The target is the tRNA threonylcarbamoyladenosine biosynthesis protein TsaB from Saccharospirillaceae.

Target sequence: MMNLLSIDTTADLCSIALQAADQQYTFHESRPREHAKILLPEIQQLLQQAGLTASDLDLIVVGRGPGSFTGVRIATSVAQGLALAADCPILPVSTLQSVAYSASLTGAKSIWVALDARMSEWYFCRYQLAQLGNIPQSVSDEVVIAPKDLQLELDPQAVLVGNGWQTDYPLAESLQHFSGQVLGDILLPHAQHSLALAKQLLESNSAQAVAPEEAIPIYLRDKVTWDNKPKVGS

Starting nanobody, numbered sequentially along its chain: QVQLQESGGGLVQAGGSLRLSCVASGRIDEIEMVVWFRQAPGKERKFVAAIIGDATMYAESVKGRFTISRDNAKNTVHLQMNSLKPEDTAVYYCHSLSSEERKHYWGKGTQVTVSS

The predicted pose of the binder on its target:
């Protein structure tokens, strides 16, 4: 059977899932200021627990964003290095779609995902499920937007997920009176759910794994130059 | 635009040491990772070691014997190879990947020959 690795880093989160044959190994912890630095070491520890090396991986699933610049960049770089070591492809998965997938597991069919993008903005996208599966289909573009500027038709069936709904940012008037259900326990991507989504995307031919150079991160804000020196404490 | 140049190869007896260097030039201030590969005669190219930011990983065949390190002041990555064996004989290539340019960058390779 295939050996699959899924990684997501968003905000302070380090989330990793490894499927080795019919066993799963996980690491899912909030690690403020450390999450990028521990990512590769924690992956190596899960591989060791499974009796694998990096070269045994058949596919790497990576949350490609949108999300924090540093987190998405580090996750992508680690995925690319592992893919080069394993000579295997990468499947980039939308961070927003992964959160929508978690919501779909509760039975939700109309899902509005908001992740905190700082600076009074959200990463936002709306999703719908077809009757035949749990693969959320985007029905809007992925955007970075201030919630006060969202112009949405009310949908009383929409389920609200992601940590953006916990922010105290000003809301558009239509959202101030919205009665949709907020699921307070679905806040950020979970690598186990990203892994399951990835398998469904591949099985349905809704996505294809790519070569490492094609695994492109999505930031949605203006490109940040990284001429700035990294902080000491590698 | 990125150029990689390997050096430090040569002939050494089993049990000896060599230090390979990979010097990067051009627009490489965005390079997060460097990977060493090797290709033995008649064999496919294989992964040896990688440095990604500050983290490192190694092929099982070299773990404990090889050390990859980065000298940011000289924009150089080193591969220290100790306890060399005849089966380490290969052309060694350094490699970097630019996601923005969607390009692989390779050095021309440096020959390492380990005699018994």
């Amino acid at each position: 059977m295939m050996n699959l690795l899924s990684i997501d880093t968003t905000a302070d989160l380090c989330s990793i899932a490894l499927q080795a044959a019919d066993q799963q190994y996980t690491f899912h912890e909030s690690r403020p200021r450390e999450h990028a630095k521990i990512l590769l070491p924690e992956i190596q520890q899960l591989l060791q627990q499974a009796g694998l090396t990096a070269s045994d991986l058949d596919l790497i699933v990576v949350g490609r964003g949108p999300g924090s610049f540093t987190g998405v960049r580090i996750a992508t770089s680690v995925a690319q290095g592992l893919a080069l070591a394993a000579d295997c492809p990468i499947l980039p998965v939308s961070t927003l779609q992964s959160v929508a997938y978690s919501a779909s597991l509760t039975g939700a069919k109309s899902i509005w995902v908001a992740l905190d993008a700082r600076m009074s903005e959200w990463y936002f996208c709306r999703y719908q499920l077809a009757q035949l599966g749990n693969i959320p289909q985007s029905v809007s573009d992925e955007v970075v937007i201030a919630p006060k500027d969202l112009q949405l038709e009310l949908d009383p069936q929409a389920v609200l997920v992601g940590n953006g709904w916990q922010t105290d940012y000003p809301l558009a008037e239509s959202l101030q009176h919205f009665s949709g259900q907020v699921l307070g326990d679905i806040l950020l991507p979970h690598a186990q759910h990203s892994l399951a989504l990835a398998k469904q995307l591949l099985e349905s031919n809704s996505a294809q794994a790519v070569a490492p150079e094609e695994a492109i991160p999505i930031y949605l804000r203006d490109k940040v130059t990284w001429d700035n020196k990294p902080k000491v404490g590698s | 635009q990125v150029q990689l140049q390997e050096s430090g190869g040569g002939l050494v007896q089993a049990g000896g040491s060599l230090r390979l260097s990979c010097v990067a030039s051009g627009r490489i201030d965005e390079i997060e990772m460097v990977v060493w590969f090797r290709q033995a005669p008649g064999k496919e190219r294989k992964f040896v070691a990688a440095i990604i930011g500050d983290a490192t990983m190694y092929a099982e065949s070299v773990k404990g014997r090889f050390t990859i390190s980065r000298d940011n002041a000289k924009n150089t990555v080193h591969l220290q190879m100790n306890s060399l064996k005849p089966e380490d004989t290969a052309v060694y290539y350094c490699h970097s990947l630019s996601s923005e340019e969607r390009k692989h960058y390779w050095g021309k390779g440096t020959q390492v020959t380990v005699s018994s």

All structures and outcomes here are computed rather than measured, and real binding may differ.

Q: Would p.Thr56Ile, in CDR2, be a step backward for this binder?

A: No, the prediction is more like standing still. Thr56 makes a backbone hydrogen bond to target Gln44, whereas isoleucine only grazes Gln44 and Leu40. The bond seems to matter little, and the starting design stays.

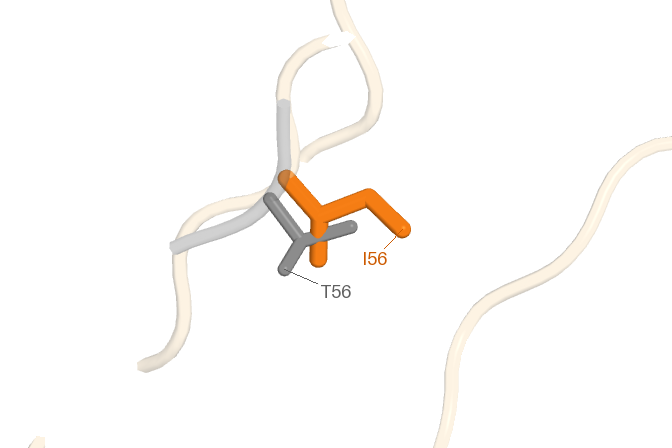
Close-up of p.Thr56Ile, with no target residue near enough to draw; throughout, old side chains are gray, new ones orange and target residues blue. Dashes in these pictures mark polar contacts in a single prediction; some don't hold up in repeat predictions, and the text doesn't count them.

Q: Would p.Met57Leu, also in CDR2, help or hurt the interaction with the target?

A: Help, by prediction. Methionine rests against target Leu82 and Ala85. Leucine keeps Leu82 and trades Ala85 for Gln44 and Ala54, although binder Thr56 loses its hydrogen bond. A branched, less flexible side chain may fit this largely hydrophobic helical surface better. This variant becomes the best design so far.

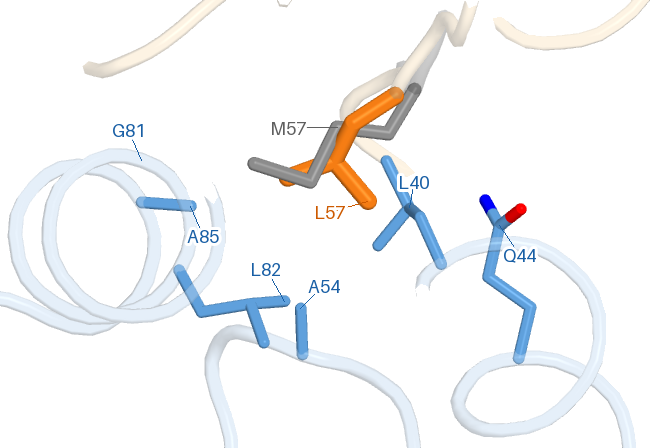
p.Met57Leu with target Gln44, Ala54, Leu82 and Ala85.

Q: After p.Glu32Lys in CDR1 and p.Leu97Asn in CDR3, does the binder bind more or less avidly?

A: Far less avidly, the model suggests. Glu32 had a salt bridge with target Arg73, and Leu97 lay against target Gln80, Pro212 and Glu213; the variant cannot be placed reliably at all. Charge repulsion and lost hydrophobic packing are both plausible causes, but the pair cannot separate them.

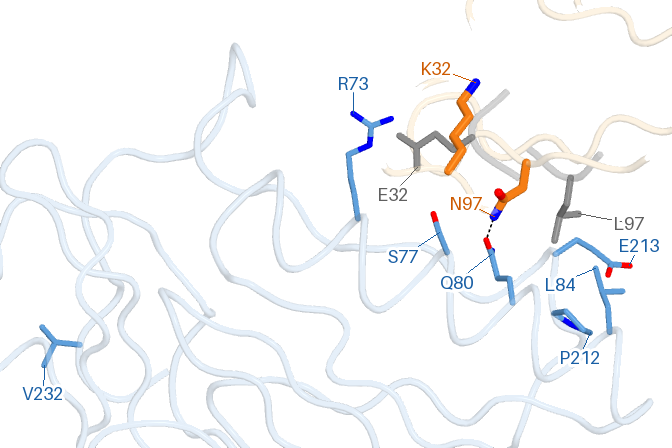
p.Glu32Lys and p.Leu97Asn with target Arg73, Gln80, Pro212 and Glu213.

Q: Any binding penalty from p.Ile52Trp in CDR2?

A: Yes, a large predicted penalty. Isoleucine sits against target Ser77 and Val78. Tryptophan keeps Val78 and reaches Ala36 and Ile74, but leaves Ser77. Its broad ring probably fits this spot poorly, despite the added reach.

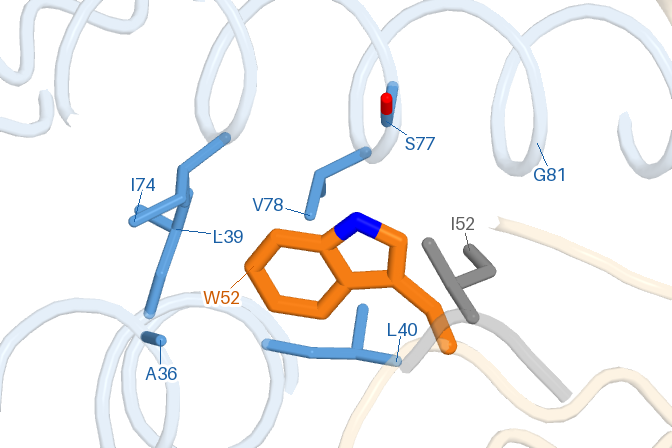
p.Ile52Trp with target Ala36, Ile74, Ser77 and Val78.

Q: If p.Arg102Tyr in CDR3 were the only difference from the best design so far, would binding remain the same?

A: No, it is expected to fall sharply. Arginine forms a salt bridge with target Glu214 and leans on Ile216. Tyrosine instead meets target Pro217 and hydrogen-bonds to Tyr219. The binder shifts, pulling its Leu97 and His104 off target Glu213, which suggests the charge pair helps hold CDR3 in place.

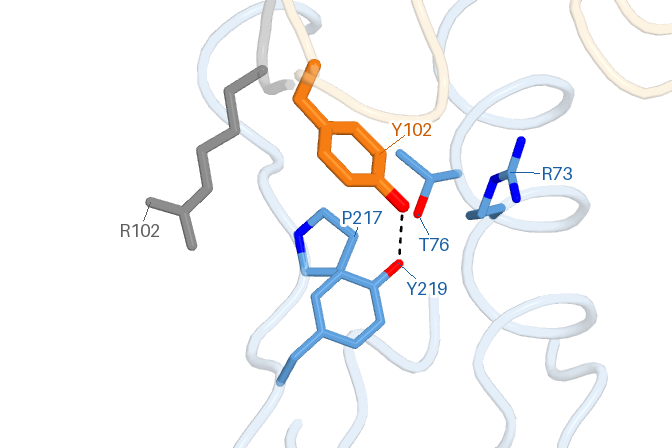
p.Arg102Tyr with target Pro217 and Tyr219, the old binder laid onto the new pose.

Q: Would p.Ser99Tyr in CDR3 be a step backward?

A: Yes, predicted binding worsens greatly. In this comparison serine only brushes target Gln80 and the region around Ala215. Tyrosine lies against target Arg73 and Thr76, and the binder moves, losing packing with target Ser77, Gln80 and Leu82. Binder Glu44 also ends up near the like-charged target Asp87. There may be too little room for a ring.

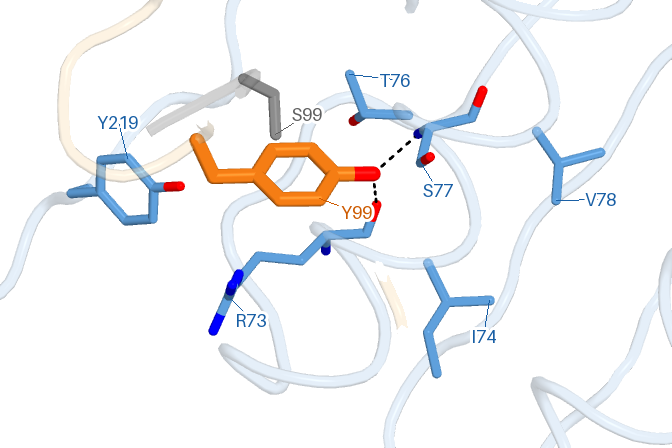
p.Ser99Tyr with target Arg73 and Thr76, the old binder laid onto the new pose.

Q: Would p.Glu32Asp together with p.Ile52Leu help or hurt?

A: Hurt, and badly, according to the model. Aspartate keeps the salt bridge to target Arg73, but leucine gives up isoleucine's packing against target Ser77 and Val78, merely skimming Ala36 and Val78. The binder repositions and loses the salt bridge from its Arg102 to target Glu214. Either mutation could be responsible.

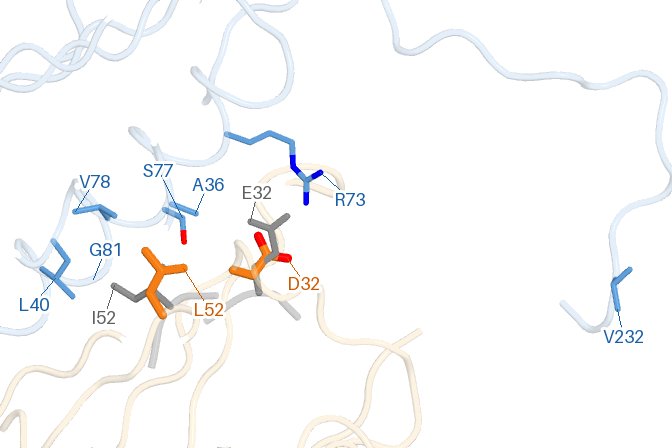
p.Glu32Asp and p.Ile52Leu with target Ala36, Arg73, Ser77 and Val78.

Q: After p.Glu100Tyr in CDR3, does the binder bind more or less avidly?

A: More avidly, the prediction says. Glu100 paired with target Lys223 in the starting design, but here neither glutamate nor tyrosine holds a consistent contact, so the contacts do not explain the gain. The mutation is carried forward alongside Leu57.

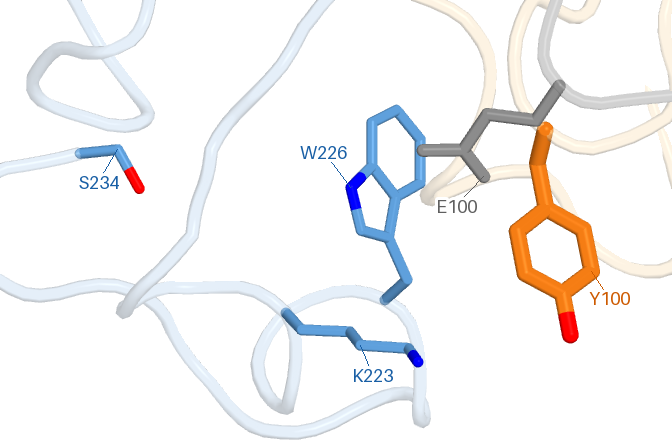
p.Glu100Tyr with target Lys223, Trp226 and Ser234.

Q: Any binding penalty from p.Glu32Asp alone?

A: Yes, a penalty is predicted. Aspartate preserves the salt bridge with target Arg73 and even adds a hydrogen bond to Ser77, so the contacts give no obvious reason. Perhaps the shorter side chain reaches its partners with less favorable geometry.

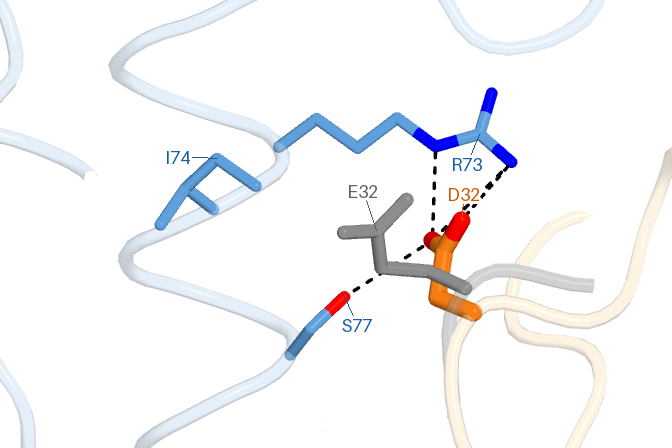
p.Glu32Asp with target Arg73, Ile74 and Ser77.

Q: If p.Ile52His and p.Leu97Tyr were the only differences from the best design so far, would binding remain the same?

A: No, it is expected to decrease. Histidine hydrogen-bonds to the backbone of target Ala36 and keeps Val78, but leaves Ser77. Tyrosine meets target Thr76 and Gln80, abandoning Pro212 and Glu213. The binder shifts, and its Leu57 comes off target Leu82. Both sites may prefer aliphatic side chains to rings, though the loss cannot be assigned to either.

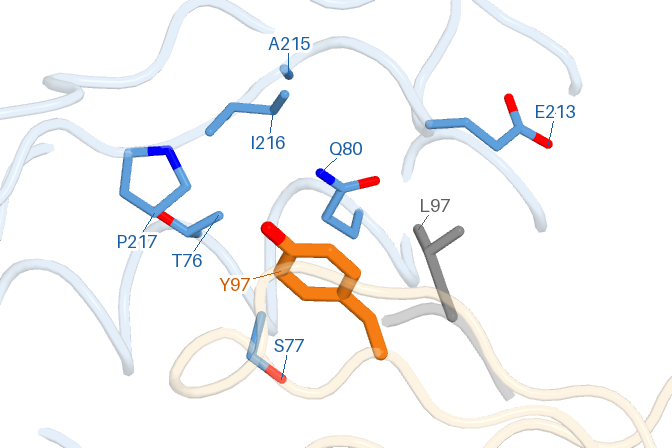
p.Leu97Tyr with target Thr76, Gln80, Glu213 and Pro217.

Q: Would p.Ser99Val be a step backward?

A: Yes, a long one in the model. Serine here hydrogen-bonds to target Gln80, while valine, lacking a hydroxyl, makes only faint contact with Gln80 and Pro217. Binder Phe37 also loses target Leu84. Taken with the tyrosine result, this suggests position 99 needs to be both small and polar.

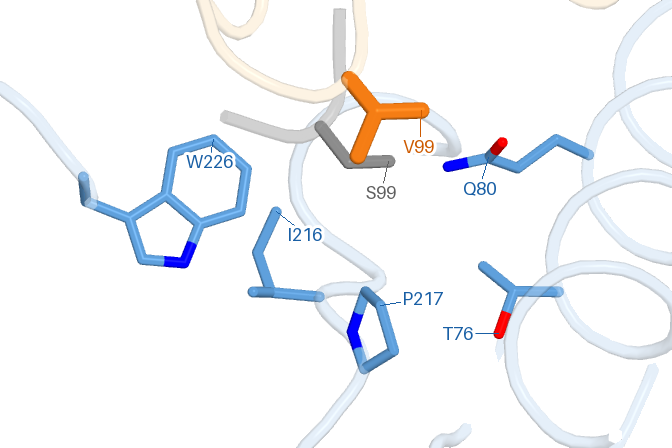
p.Ser99Val with target Gln80, Ile216 and Pro217.

Q: Would p.Glu32Ala help or hurt?

A: Hurt, with a large predicted loss. Alanine cannot form the salt bridge to target Arg73 and scarcely reaches Ser77. The binder moves and its Asp29 pairs with Arg73 instead, but its Ile52 loses target Val78 and its Ser99 loses the bond to Gln80. Since aspartate costs less, both charge and length seem to count at position 32.

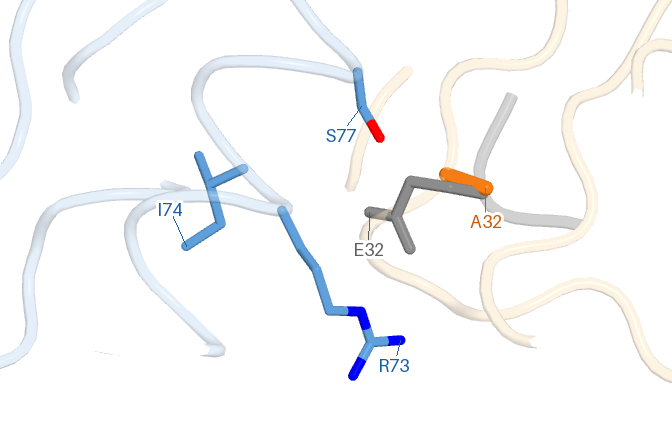
p.Glu32Ala with target Arg73, Ile74 and Ser77.

Q: After p.Met33Leu in CDR1 and p.Leu97Ile in CDR3, does the binder bind more or less avidly?

A: More avidly, as modelled. The partners are unchanged: position 33 still covers target Gln80 and Gly81, and position 97 still meets Gln80, Pro212 and Glu213. A subtly closer hydrophobic fit is possible, but the contacts do not show why, and neither mutation can take sole credit. Both join the best design so far.

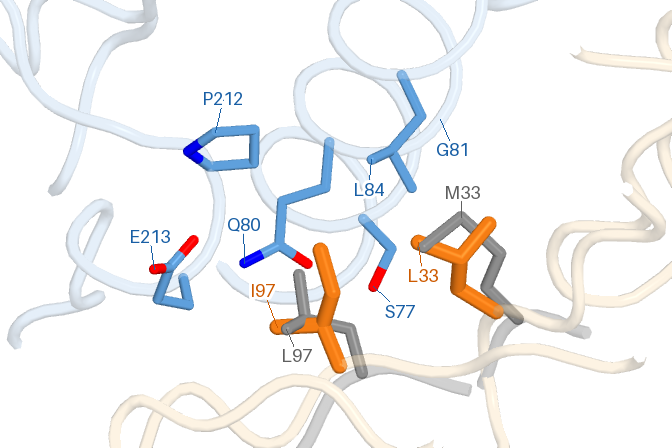
p.Met33Leu and p.Leu97Ile with target Gln80, Gly81, Pro212 and Glu213.

Q: Any binding penalty from p.Ile52Leu alone?

A: Yes, the computed penalty is severe. Isoleucine nestles against target Ser77 and Val78, but with leucine the model finds no dependable placement for the binder. The two are isomers, so shape probably matters more than hydrophobicity: isoleucine branches next to the backbone, unlike leucine, histidine or tryptophan.

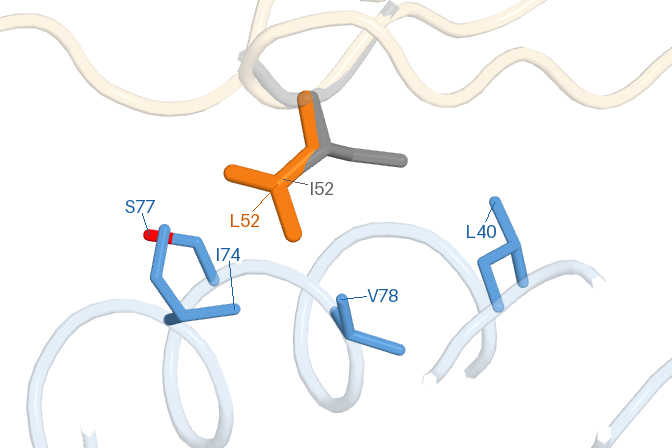
p.Ile52Leu with target Ser77 and Val78, the variant laid onto the earlier design's pose.

Q: If p.Ile97His were the only difference from the best design so far, would binding remain the same?

A: No, it is predicted to decrease. Histidine hydrogen-bonds to target Gln80 but surrenders isoleucine's packing against Gln80, Pro212 and Glu213. As the binder shifts, its His95, Arg102 and His104 lose their holds on target Leu84, Glu214 and Glu213, respectively. The new bond apparently cannot replace a snug nonpolar fit.

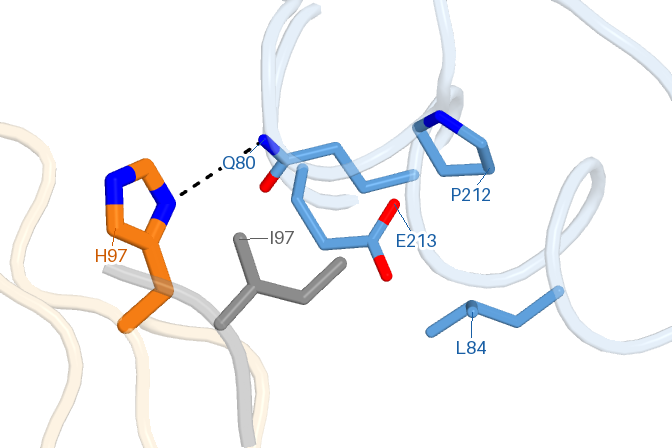
p.Ile97His with target Gln80, Leu84, Pro212 and Glu213.

Q: Would p.Ile97Lys be a step backward?

A: Yes, modelled binding worsens markedly. Lysine hydrogen-bonds to target Ser77 and Gln80 and leaves Pro212 and Glu213, forming no salt bridge with that glutamate. The binder again moves, and its Arg102 lets go of target Glu214 and Ile216. A long, charged side chain seems ill suited to bridging the target's helices here.

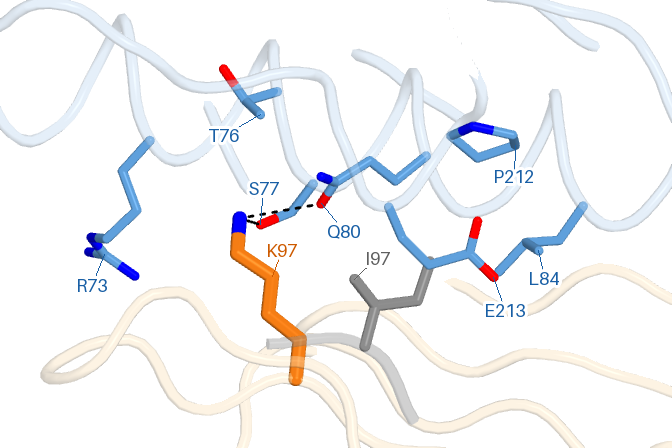
p.Ile97Lys with target Ser77, Gln80, Pro212 and Glu213.

Q: Would p.Glu30Asp in CDR1 help or hurt?

A: Neither, really, in the prediction. Glutamate lies against target Trp226, whereas the shorter aspartate loses that contact and just brushes Arg73. The contact appears dispensable, and the mutation is not kept.

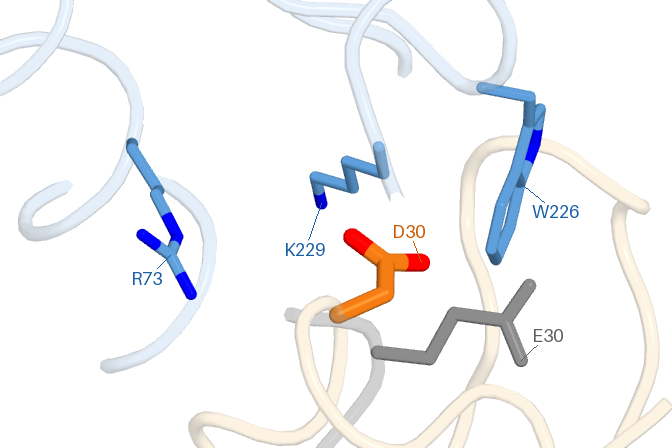
p.Glu30Asp with target Arg73, Trp226 and Lys229.

The best design overall carries p.Met33Leu, p.Met57Leu, p.Leu97Ile and p.Glu100Tyr. It is predicted to bind far better than the starting nanobody, with a confidently modelled interface.

Final sequence: QVQLQESGGGLVQAGGSLRLSCVASGRIDEIELVVWFRQAPGKERKFVAAIIGDATLYAESVKGRFTISRDNAKNTVHLQMNSLKPEDTAVYYCHSISSYERKHYWGKGTQVTVSS

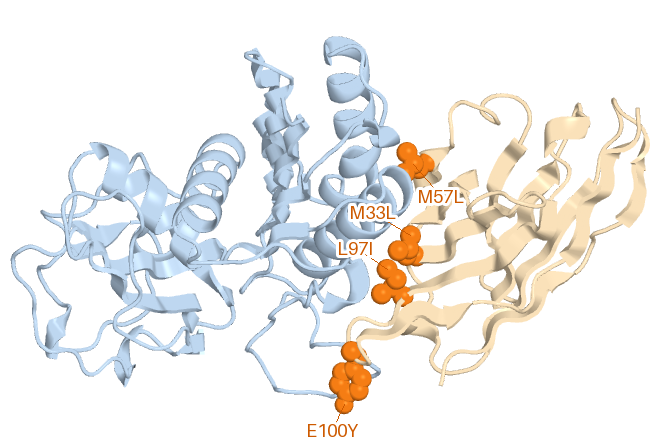
The final complex, with the target pale blue, the binder pale orange and side chains that differ from the start as orange spheres.

For this target, the predictions favor aliphatic side chains of just the right shape along the helical surface from Ser77 to Ala85. On the binder, that means Ile52 against target Ser77 and Val78, Leu57 against Ala54 and Leu82, and the pair Leu33 and Ile97 around Gln80, with Ile97 also reaching Pro212 and Glu213. Binder Phe37, Phe47 and His95, never varied, cover target Leu84 and Ala85.

Around this core, they favor a small polar Ser99 for target Gln80 and a positive Arg102 for target Glu214. Position 32 does best as glutamate, although in the final model it rests against target Ile74 rather than pairing with Arg73. Tyrosine is preferred to glutamate at 100, and its contact with target Trp226 in the final model may be part of the reason. Positions 30 and 56 tolerate the mutations tried.

The predictions argue against enlarging or reshaping Ile52, putting polar or charged side chains at 97, making 99 bulky or nonpolar, and removing the charge at 32 or 102. Here, new hydrogen bonds generally fail to make up for disturbed packing.